# Mutating an antibody Fv against a DUF3658 protein

The target is a DUF3658 domain-containing protein from Xanthomonadaceae.

Target sequence: MAGPVEKSALAAMLDSVEVGQEARDAIERLDERDLQLIDGAILTALDREWKQAGLITAGVMIAAPDEYEELPEAFYALRIRALAEAARIETRGDPAVLKTLQIRLAAHGER

Starting Fv, numbered sequentially along each chain: VH: QVQLQESGPGLVKPSQTLSLTCSFSGFSLSTKRYGVGWIRQPSGKGLEWLAYISKNGRLYYNPSLKSRLTISKDTSKNQVSLKITSVTAADTAVYFCARIYKRTIDYWGQGTLVTVSS VL: DIQMTQSTSSLSASVGDRVTITCRASQRVGYRFAWYQQKPGKAVKLLIYYAVFLQSGVPSRFSGSGSGTDYTLTISSLQQEDFATYFCQQGFSKHYTFGQGTKLEIK

Co-folded model of the target and the binder:
Amino acid sequence: MAGPVEKSALAAMLDSVEVGQEARDAIERLDERDLQLIDGAILTALDREWKQAGLITAGVMIAAPDEYEELPEAFYALRIRALAEAARIETRGDPAVLKTLQIRLAAHGER
Amino acid sequence: QVQLQESGPGLVKPSQTLSLTCSFSGFSLSTKRYGVGWIRQPSGKGLEWLAYISKNGRLYYNPSLKSRLTISKDTSKNQVSLKITSVTAADTAVYFCARIYKRTIDYWGQGTLVTVSS
Amino acid sequence: DIQMTQSTSSLSASVGDRVTITCRASQRVGYRFAWYQQKPGKAVKLLIYYAVFLQSGVPSRFSGSGSGTDYTLTISSLQQEDFATYFCQQGFSKHYTFGQGTKLEIK
């Protein structure tokens, strides 16, 4: 469903990445099970009401298991984009401006 | 209830080593959820990170002071200690112990004043 | 080092005023950002974590905003007990740094 994180996509999206080698190593270690868990956390934070994507991102990062602490904010932004492309969530606003982008669960209740 | 308490010498002579101990309660380093570290504040000045031990046991030092700093822990005693070698008057400050969770300080000690004076 | 700049070192306001304190990072730090309150003789207190979330036990008149390089702490109706120095902090890099502080004085 959602694809793996691409290093070039991360760099192009934000101009900078999280500090140092630890963030890069954390992204490289992720597998499909990790992506399912992270995407599930995003979807669990949503319902049919419009919510700010930036706030959802911050909340998911705070609640994340300790093994994901090194994942950068940009990684979660890419997962939101992937979920929208897979029609699991709906978006409203400028997708390039996460702090004003709004998101909600898709009308068909994708899991 | 989370508490952190600093202890130190109060007065240290120039060129000596300053030793500080943080004793804490209400949490344990063995859970691997929290880091503990040290911050200082010279009189009338801002806050400066010195060093910390992360939840995973990694040591982080302020790069400008790294050669003079040593941080260590005793998990069974709920203690974290800091040494600063070759002190000068510039090391006079209030020293705080801090608990770190998710890159934020959620609890601070009350602080202990250390004065470096001849 | 990531420099955190609080351009206002001292700010005067009256009880009941809406107060804003700003902090700018020398590079993007995202949501790994916090605000602290320091009063003389008291332990330093976390107010806002991850730029926008209110710490437990902190009055709802405090709020935070920002997610890039520019951050704001807002006190919606200043109270007598809000006299303090306020510090911002970035947690984006492992070398945490603080702003210089903004002292809030009641006029």
């Amino acid at each position: 469903m959602a694809g793996p994180v691409e290093k070039s996509a991360l760099a192009a999206m934000l101009d900078s990445v999280e500090v140092g080698q630890e963030a890069r190593d954390a992204i490289e270690r992720l597998d499909e099970r990790d992506l399912q868990l992270i995407d599930g956390a995003i979807l669990t934070a949503l319902d049919r009401e419009w919510k700010q994507a930036g706030l959802i991102t911050a909340g998911v990062m705070i609640a994340a298991p300790d093994e994901y602490e090194e994942l950068p904010e940009a990684f979660y932004a890419l997962r939101i984009r992937a979920l929208a492309e897979a029609a699991r969530i709906e978006t409203r606003g400028d997708p390039a401006v996460l702090k004003t982008l709004q998101i909600r669960l898709a009308a068909h209740g994708e899991r | 209830q989370v508490q952190l308490q600093e202890s130190g010498p109060g007065l240290v002579k120039p060129s000596q080593t300053l030793s500080l101990t943080c004793s804490f309660s209400g949490f344990s380093l063995s859970t691997k959820r929290y880091g503990v570290g040290w911050i200082r504040q010279p009189s009338g000045k801002g806050l400066e990170w010195l060093a910390y031990i992360s939840k995973n046991g990694r040591l982080y030092y302020n790069p400008s002071l790294k050669s003079r700093l040593t941080i260590s822990k005793d998990t069974s005693k709920n203690q974290v200690s800091l040494k600063i070698t070759s002190v000068t008057a510039a090391d006079t400050a209030v020293y705080f112990c801090a608990r770190i969770y998710k890159r934020t300080i959620d609890y601070w000690g009350q602080g202990t004043l250390v004065t470096v004076s001849s | 080092d990531i420099q955190m700049t609080q351009s206002t070192s001292s700010l005067s306001a009256s009880v009941g005023d809406r107060v804003t304190i700003t902090c700018r990072a020398s590079q993007r730090v995202g949501y790994r950002f916090a605000w602290y309150q320091q009063k003389p003789g008291k332990a330093v207190k976390l107010l806002i974590y991850y730029a926008v979330f209110l710490q437990s036990g902190v009055p709802s008149r405090f709020s935070g905003s920002g997610s890039g390089t520019d951050y704001t702490l807002t006190i919606s109706s200043l109270q007598q007990e809000d006299f303090a120095t306020y510090f911002c902090q970035q947690g984006f890099s492992k070398h945490y740094t603080f702003g210089q502080g903004t002292k809030l004085e009641i006029k």

Nothing here is measured; structures and effects on binding are all computed predictions.

## Mutant 1

For heavy K55R/light F92Y, we'd expect much weaker binding than for the starting design, which stays the baseline. Heavy K55 in CDR-H2 lies against target D66 and forms a salt bridge with target E69, while light F92 in CDR-L3 rests on target V19. Both mutations look conservative, keeping the charge in one case and the ring in the other. Yet the mutant cannot be placed reliably on the target, and we can't tell which is responsible.

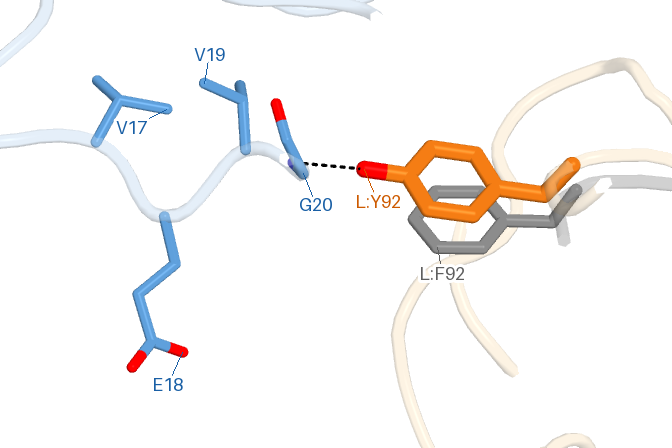
Light F92Y, with the old side chain gray, the new one orange, and target V17, E18, V19 and G20 blue. Each close-up shows one of several predicted models, with close polar atoms joined by dashes; some don't hold up in repeat predictions, and the text doesn't count them.

## Mutant 2

The verdict on heavy K55R/heavy R103G/light S93T is a severely impaired binder, as modelled. Heavy R103 in CDR-H3 pairs with target E70, and glycine removes that charge while allowing the backbone more freedom. Light S93 only grazes target V19. The lost salt bridge is a reasonable suspect, but heavy K55 changes too, and no convincing complex emerges to separate the effects.

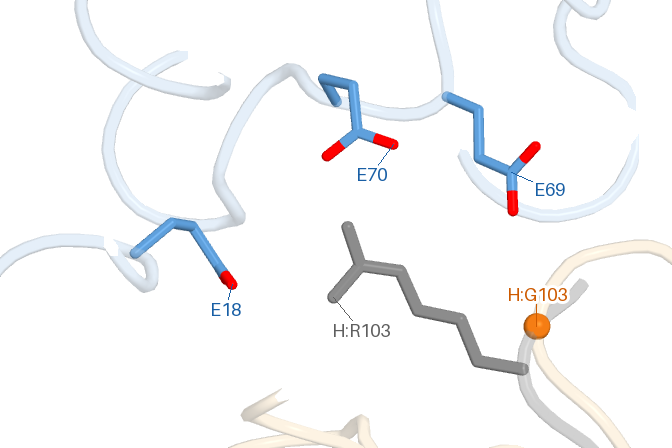
Heavy R103G, overlaid on the baseline pose, near target E18, E69 and E70.

## Mutant 3

Heavy R103N alone comes out as a large predicted loss. Asparagine can form hydrogen bonds, but it is neutral and much shorter than arginine, so it cannot reproduce the salt bridge to target E70. The mutant's binding geometry is uncertain. The missing bridge may matter in this baseline, although a poor fit of asparagine itself in the loop would give the same result.

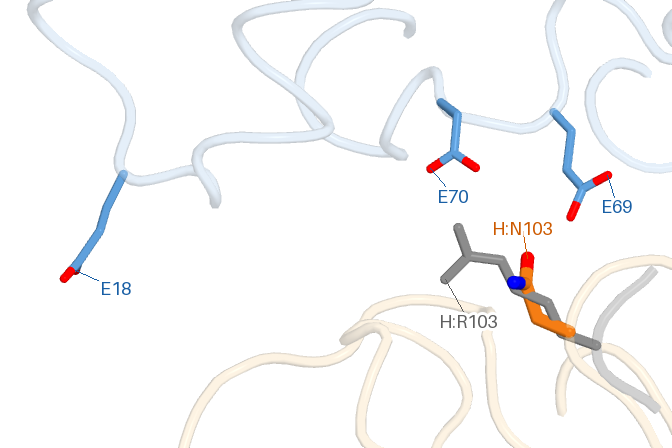
Heavy R103N beside target E18, E69 and E70.

## Mutant 4

Swapping in heavy Y60R/light V52K is predicted to leave a far weaker binder. Heavy Y60 in CDR-H2 hydrogen-bonds to target E22, and light V52 in CDR-L2 sits against target L55. Extra positive charge might seem to suit so acidic a site, but arginine has a different geometry from tyrosine, and lysine would put a charge beside a leucine. Either could be costly; there is no dependable structure to decide from.

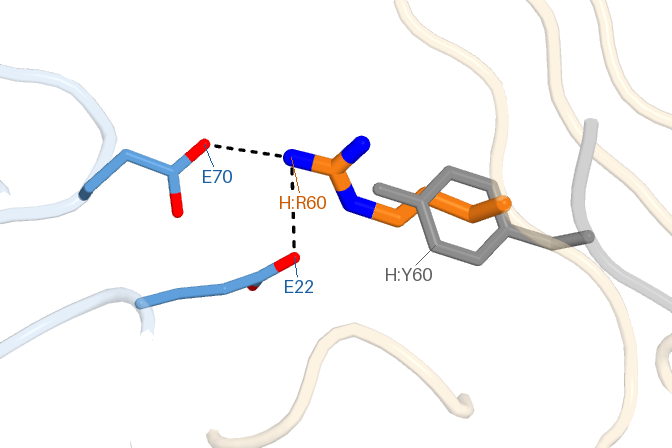
Heavy Y60R with target E22 and E70.

## Mutant 5

When light R32S/F53L is introduced, the modelled complex is much weaker. Light R32 in CDR-L1 donates hydrogen bonds to the target backbone at E69 and L71, which serine is probably too short to reach. Light F53 in CDR-L2 covers target A58 and G59, small helical residues that leave room for a flat ring. Leucine keeps the hydrophobicity but loses that shape. With no settled orientation for the mutant, both explanations remain inferences.

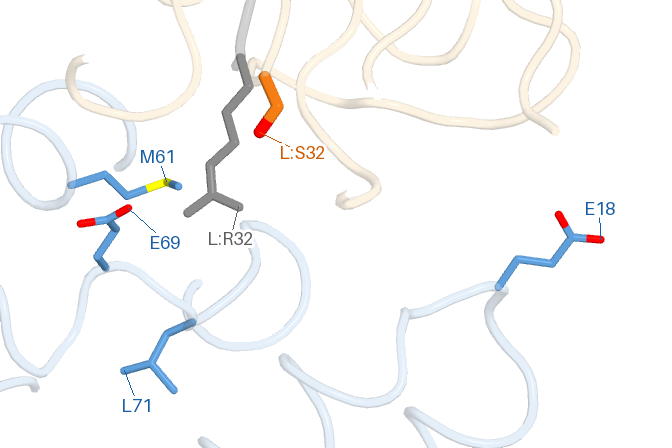
Light R32S among target E18, M61, E69 and L71.

## Mutant 6

For heavy R58N/light K94Y, we'd expect weaker binding than the baseline's, though the drop is smaller than those so far. Heavy R58 in CDR-H2 forms a salt bridge with target E22, and light K94 in CDR-L3 bridges to target E22 and E70. Both replacements are neutral, so the likely cost is leaving target E22 without its countercharges. The prediction is too uncertain to show what the new side chains do instead.

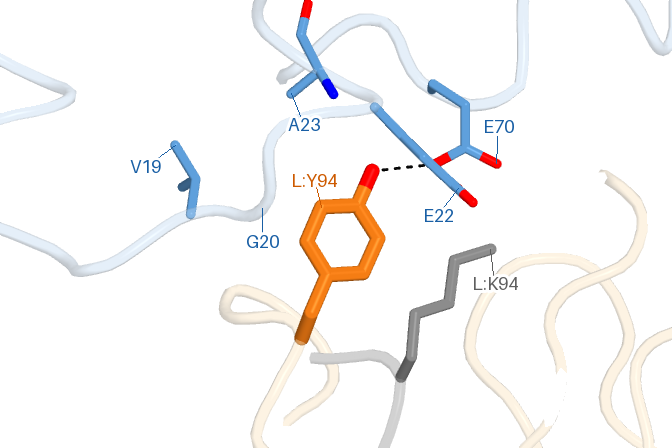
Light K94Y near target V19, G20, E22, A23 and E70.

## Mutant 7

Light G30N/R32Y is computed to be a badly impaired binder, with no well-defined placement. In CDR-L1, light G30 just brushes target E73, while light R32 holds the target backbone at E69 and L71. Tyrosine is large, but its rigid ring and hydroxyl are a poor imitation of a guanidinium group. This second failure involving light R32 suggests the arginine matters, although replacing the glycine could also strain the loop.

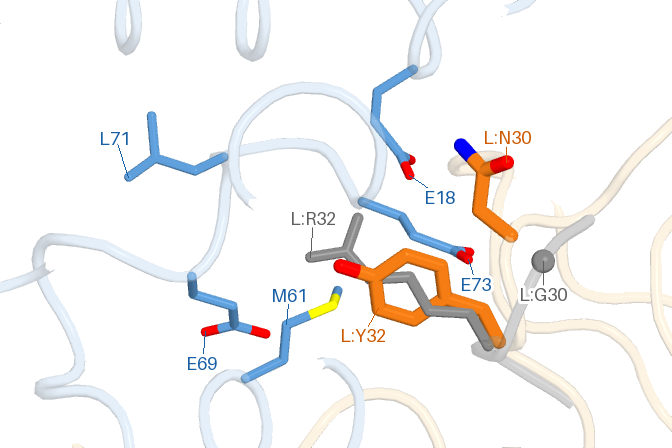
Light R32Y and G30N, superposed on the baseline pose, with target E18, M61, E69, L71 and E73.

## Mutant 8

Heavy K55R/heavy R103L/light S93T gives a large loss in predicted binding, so the starting design is still the baseline. This repeats mutant 2 with leucine in place of glycine at heavy 103, and again the complex is poorly defined. Restoring bulk does not rescue the combination. Leucine offers nothing to the charge of target E70, but any disturbance of heavy 55 beside target D66 and E69 is mixed into the result.

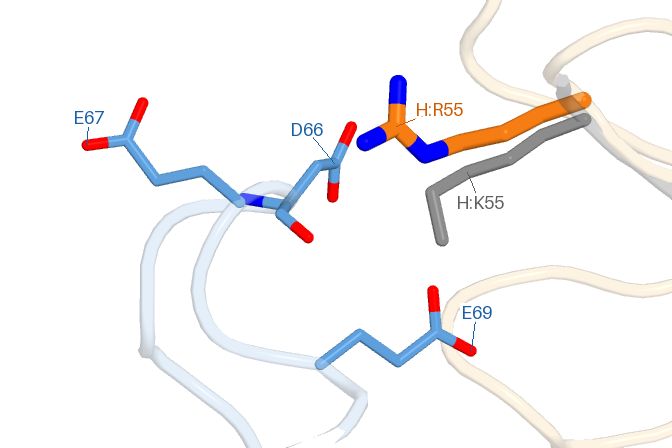
Heavy K55R, laid onto the baseline pose, beside target D66, E67 and E69.

## Mutant 9

Swapping in heavy Y101R/heavy R103S/light F92Y yields a stronger predicted binder, which becomes the baseline. Heavy Y101 in CDR-H3 has no consistent target contact, whereas arginine there forms a salt bridge with target D66. Heavy S103 gives up the bridge to target E70 and only skims E69. Light Y92 trades packing on target V19 for a faint touch of V17 and E18.

Elsewhere, heavy Y60 now packs against target E22, and heavy K102 gains packing and a main-chain hydrogen bond with target E69. In effect, CDR-H3 moves a positive charge from one acid to another, which may seat the loop better. No mutation can take sole credit, but heavy R103 is evidently dispensable in this company.

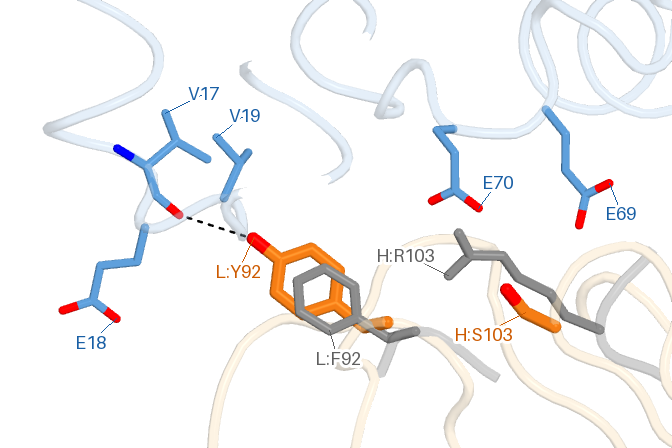
Heavy R103S and light F92Y with target V17, E18, V19, E69 and E70.

## Mutant 10

When heavy K55R is introduced alone, the predicted complex is tighter, and the mutation is carried forward. Arginine keeps the lysine's hydrogen bond to the target D66 backbone and its packing and salt bridge with target E69, and adds packing against D66.

The broader guanidinium may fit this acidic patch better, though the contacts are mixed: heavy R33 loses a salt bridge to target D66, and heavy K102 loses its new contacts with target E69. The same mutation appears in mutants 1, 2 and 8, so those losses probably reflect its companions or the earlier background.

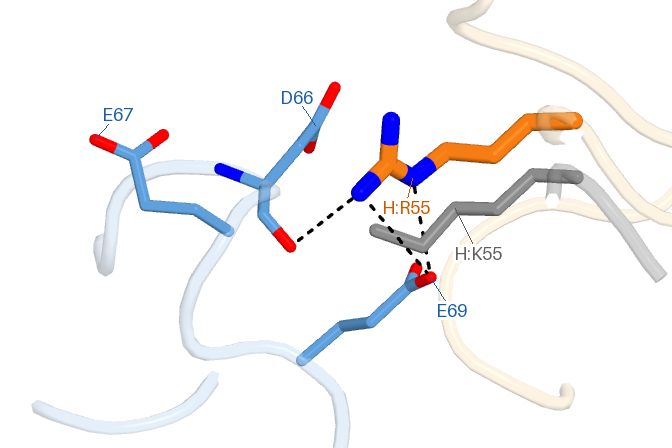
Heavy K55R against target D66, E67 and E69.

## Mutant 11

For heavy K102T/light R28L/light F53L, we'd expect binding to fall far below the new baseline's. Heavy K102 in CDR-H3 hydrogen-bonds to the target backbone at M61, I62 and A64, where a helix ends and exposed carbonyls welcome a positive charge. Threonine lacks both the reach and the charge. Light R28 hardly meets target E73, but light F53 covers target A58, G59 and I62, so losing its ring may contribute too. The mutant finds no reliable binding mode.

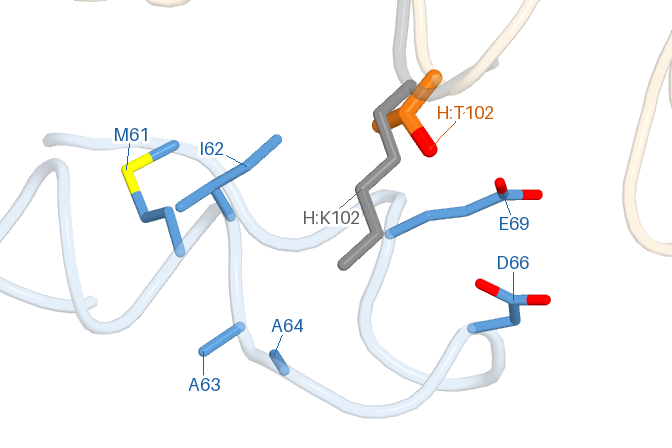
Heavy K102T, overlaid on the baseline pose, near target M61, I62, A64, D66 and E69.

## Mutant 12

The predicted verdict on heavy K102L is a greatly impaired binder. Here the position is isolated. Leucine retains some of lysine's aliphatic bulk but has no side-chain donor for the carbonyls of target M61, I62 and A64. Although the mutant complex is too uncertain to inspect, the simplest reading is that the ammonium group capping this helix is an important anchor.

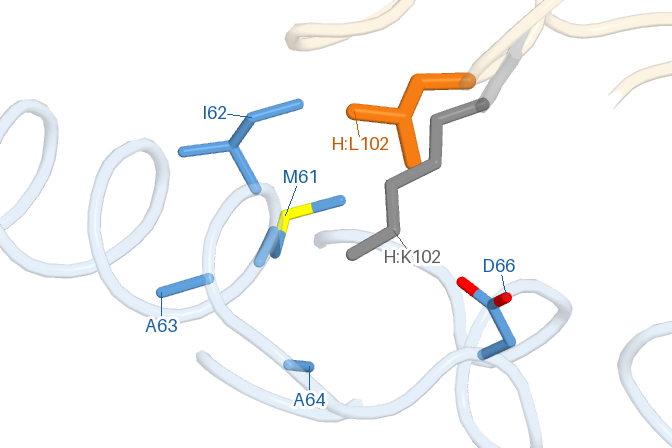
Heavy K102L, superposed on the baseline pose, with target M61, I62, A63, A64 and D66.

## Mutant 13

Heavy R101L registers as a large computed loss, with no trustworthy placement on the target. The baseline arginine pairs with target D66, and leucine can neither balance that charge nor hydrogen-bond to it. Since nothing else changes, this supports a real role for the salt bridge and makes heavy Y101R a likely contributor to the gain in mutant 9.

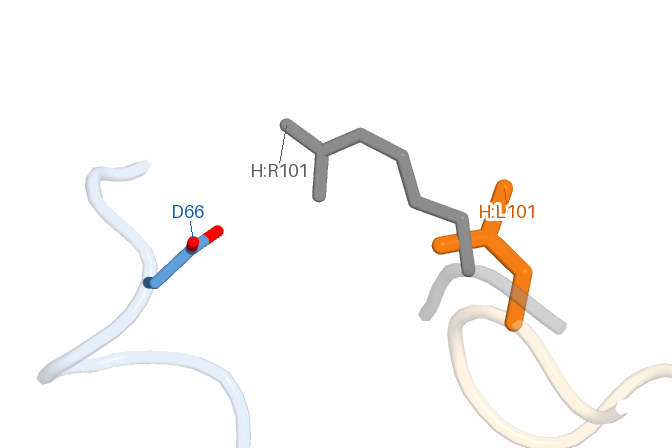
Heavy R101L beside target D66.

## Mutant 14

Swapping in heavy K102R/light K94Y is expected to leave a much weaker binder. Heavy R102 keeps the hydrogen bonds to the target backbone at M61, I62 and A64, adds a salt bridge to target D66, and engages target E69. Light Y94 lies against target G20 and E22 but forfeits the lysine's bridges to E22 and E70.

The effects spread. Heavy R33 gains a bridge to target D66 and heavy S54 a hydrogen bond to target E22. However, heavy R55 loses its packing on target D66 and approaches the like charge of target R29, while light V52 and F53 lose contact with target L55 and G59, respectively. Lost charge pairs, repulsion and looser packing plausibly outweigh the additions, though neither mutation is isolated.

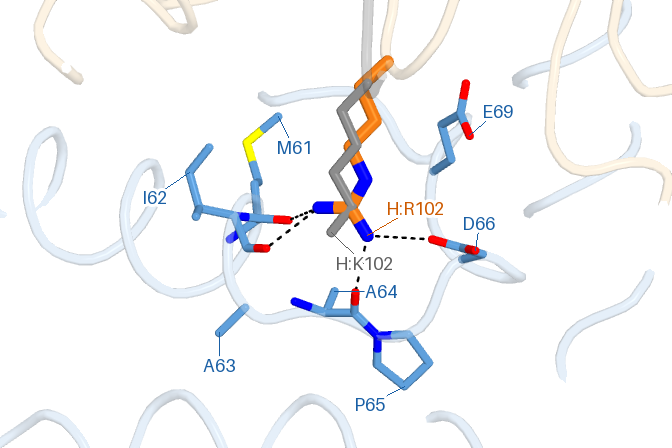
Heavy K102R with target M61 through D66 and E69.

## Mutant 15

With light Y50F/V52A, the modelled complex is tighter, and both CDR-L2 mutations join the baseline. Light Y50 contacts target M61 and I62; phenylalanine keeps these and also meets A58. Light A52 is nearly clear of target L55, against which valine packs. Dropping a hydroxyl and trimming a neighbour may let the ring settle onto this nonpolar helix face.

Meanwhile, heavy R33 gains packing and a salt bridge with target D66. Heavy R55 loses packing on target E69 but picks up a bridge to target E70 as light K94 releases it. The benefit may therefore be spread across the interface.

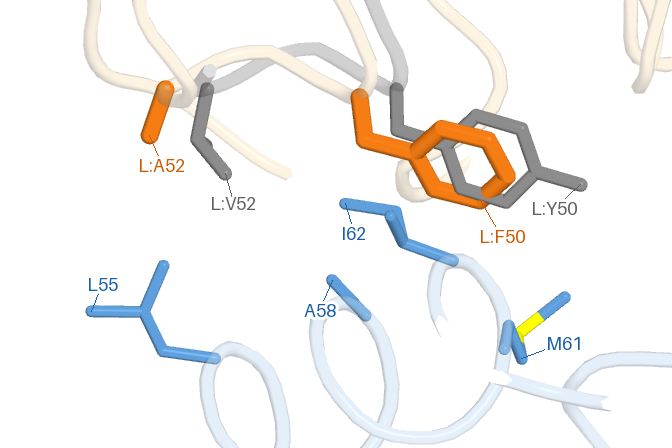
Light Y50F and V52A against target L55, A58, M61 and I62.

## Mutant 16

For heavy R33L/light G30P/light F50Y, we'd expect far weaker binding. Leucine in CDR-H1 removes the charge that heavy R33 offers target D66. Proline constrains CDR-L1 where light G30 passes target E73, and tyrosine returns a hydroxyl to the ring facing target A58, M61 and I62. Each is a plausible liability, and without a credible complex we cannot apportion the loss.

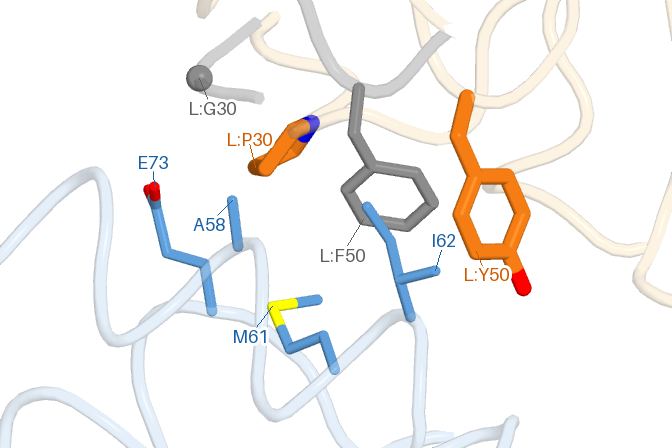
Light F50Y and G30P with target A58, M61, I62 and E73.

## Mutant 17

Heavy R55K/heavy R101Y/light F50Y is predicted to be a sharply impaired binder, of uncertain orientation. All three positions revert to their starting residues. Tyrosine at heavy 101 cannot form the salt bridge to target D66, and lysine at heavy 55 may not span target E69 and E70 as arginine does. The light 50 ring also becomes more polar beside target M61 and I62. The result agrees with the earlier gains without ranking their contributions.

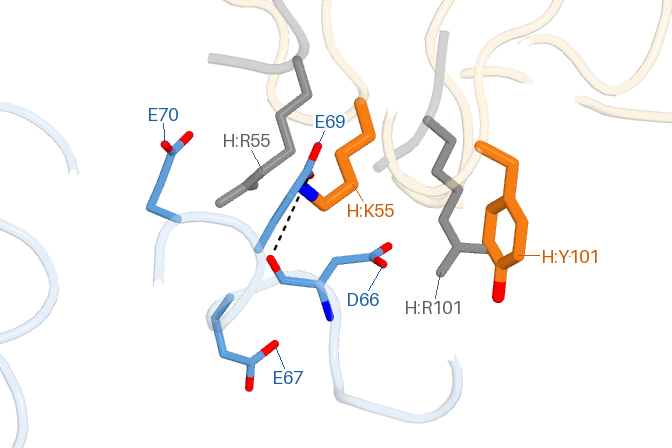
Heavy R55K and R101Y near target D66, E67, E69 and E70.

## Mutant 18

Heavy V36A/light F33L/light F50Y comes out as a large predicted loss, and the baseline stands. Heavy 36 in CDR-H1 and light 33 in CDR-L1 make no persistent target contact before or after, and light Y50 still meets target A58, M61 and I62. Heavy K102 gains packing on target I62, while heavy R33 loses packing on target D66. These small shifts don't explain the drop. Smaller side chains may undermine support for the loops, or the restored hydroxyl may contribute.

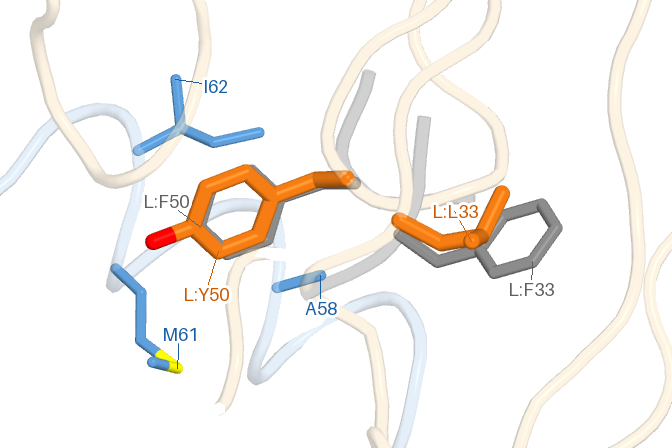
Light F50Y and F33L with target A58, M61 and I62.

## The final design

The best design is mutant 15, carrying heavy K55R/Y101R/R103S and light Y50F/V52A/F92Y. It is predicted to bind far better than the starting Fv, with a confidently modelled interface.

Final sequence: VH: QVQLQESGPGLVKPSQTLSLTCSFSGFSLSTKRYGVGWIRQPSGKGLEWLAYISRNGRLYYNPSLKSRLTISKDTSKNQVSLKITSVTAADTAVYFCARIRKSTIDYWGQGTLVTVSS VL: DIQMTQSTSSLSASVGDRVTITCRASQRVGYRFAWYQQKPGKAVKLLIYFAAFLQSGVPSRFSGSGSGTDYTLTISSLQQEDFATYFCQQGYSKHYTFGQGTKLEIK

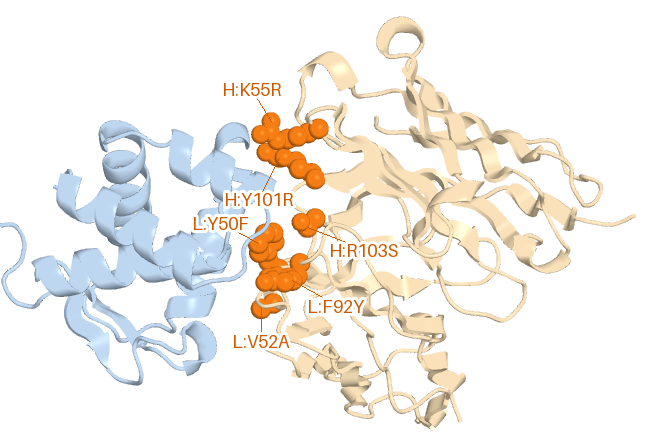
The final complex, with the target pale blue, the binder pale orange and side chains that differ from the start as orange spheres.

## What this target wants

The predictions favor well-placed positive charges against the target's acids. Heavy R33 and R101 pair with target D66, and heavy R55 bridges to target E69 and E70, with heavy N56 also hydrogen-bonding to E70. Heavy K102 caps the target backbone at M61, I62 and A64. Single mutations give the clearest evidence, favoring arginine over lysine at heavy 55, and arginine at heavy 101 and lysine at heavy 102 over leucine.

Combined mutations give less direct support for keeping heavy R58, heavy Y60 and light K94 around target E22, and light R32 on the target backbone at E69 and L71. The nonpolar target helix face from G54 to I62 appears to suit aromatic rings, supplied by light Y31, Y49, F50 and F53, with phenylalanine at light 50 favored alongside alanine at light 52.

The predictions argue against shortening or neutralizing these basic anchors and, more tentatively, against putting charge beside target L55 or shrinking heavy V36 and light F33. They favor a good fit across the acidic and nonpolar patches together, since extra contacts at one residue can come with losses elsewhere.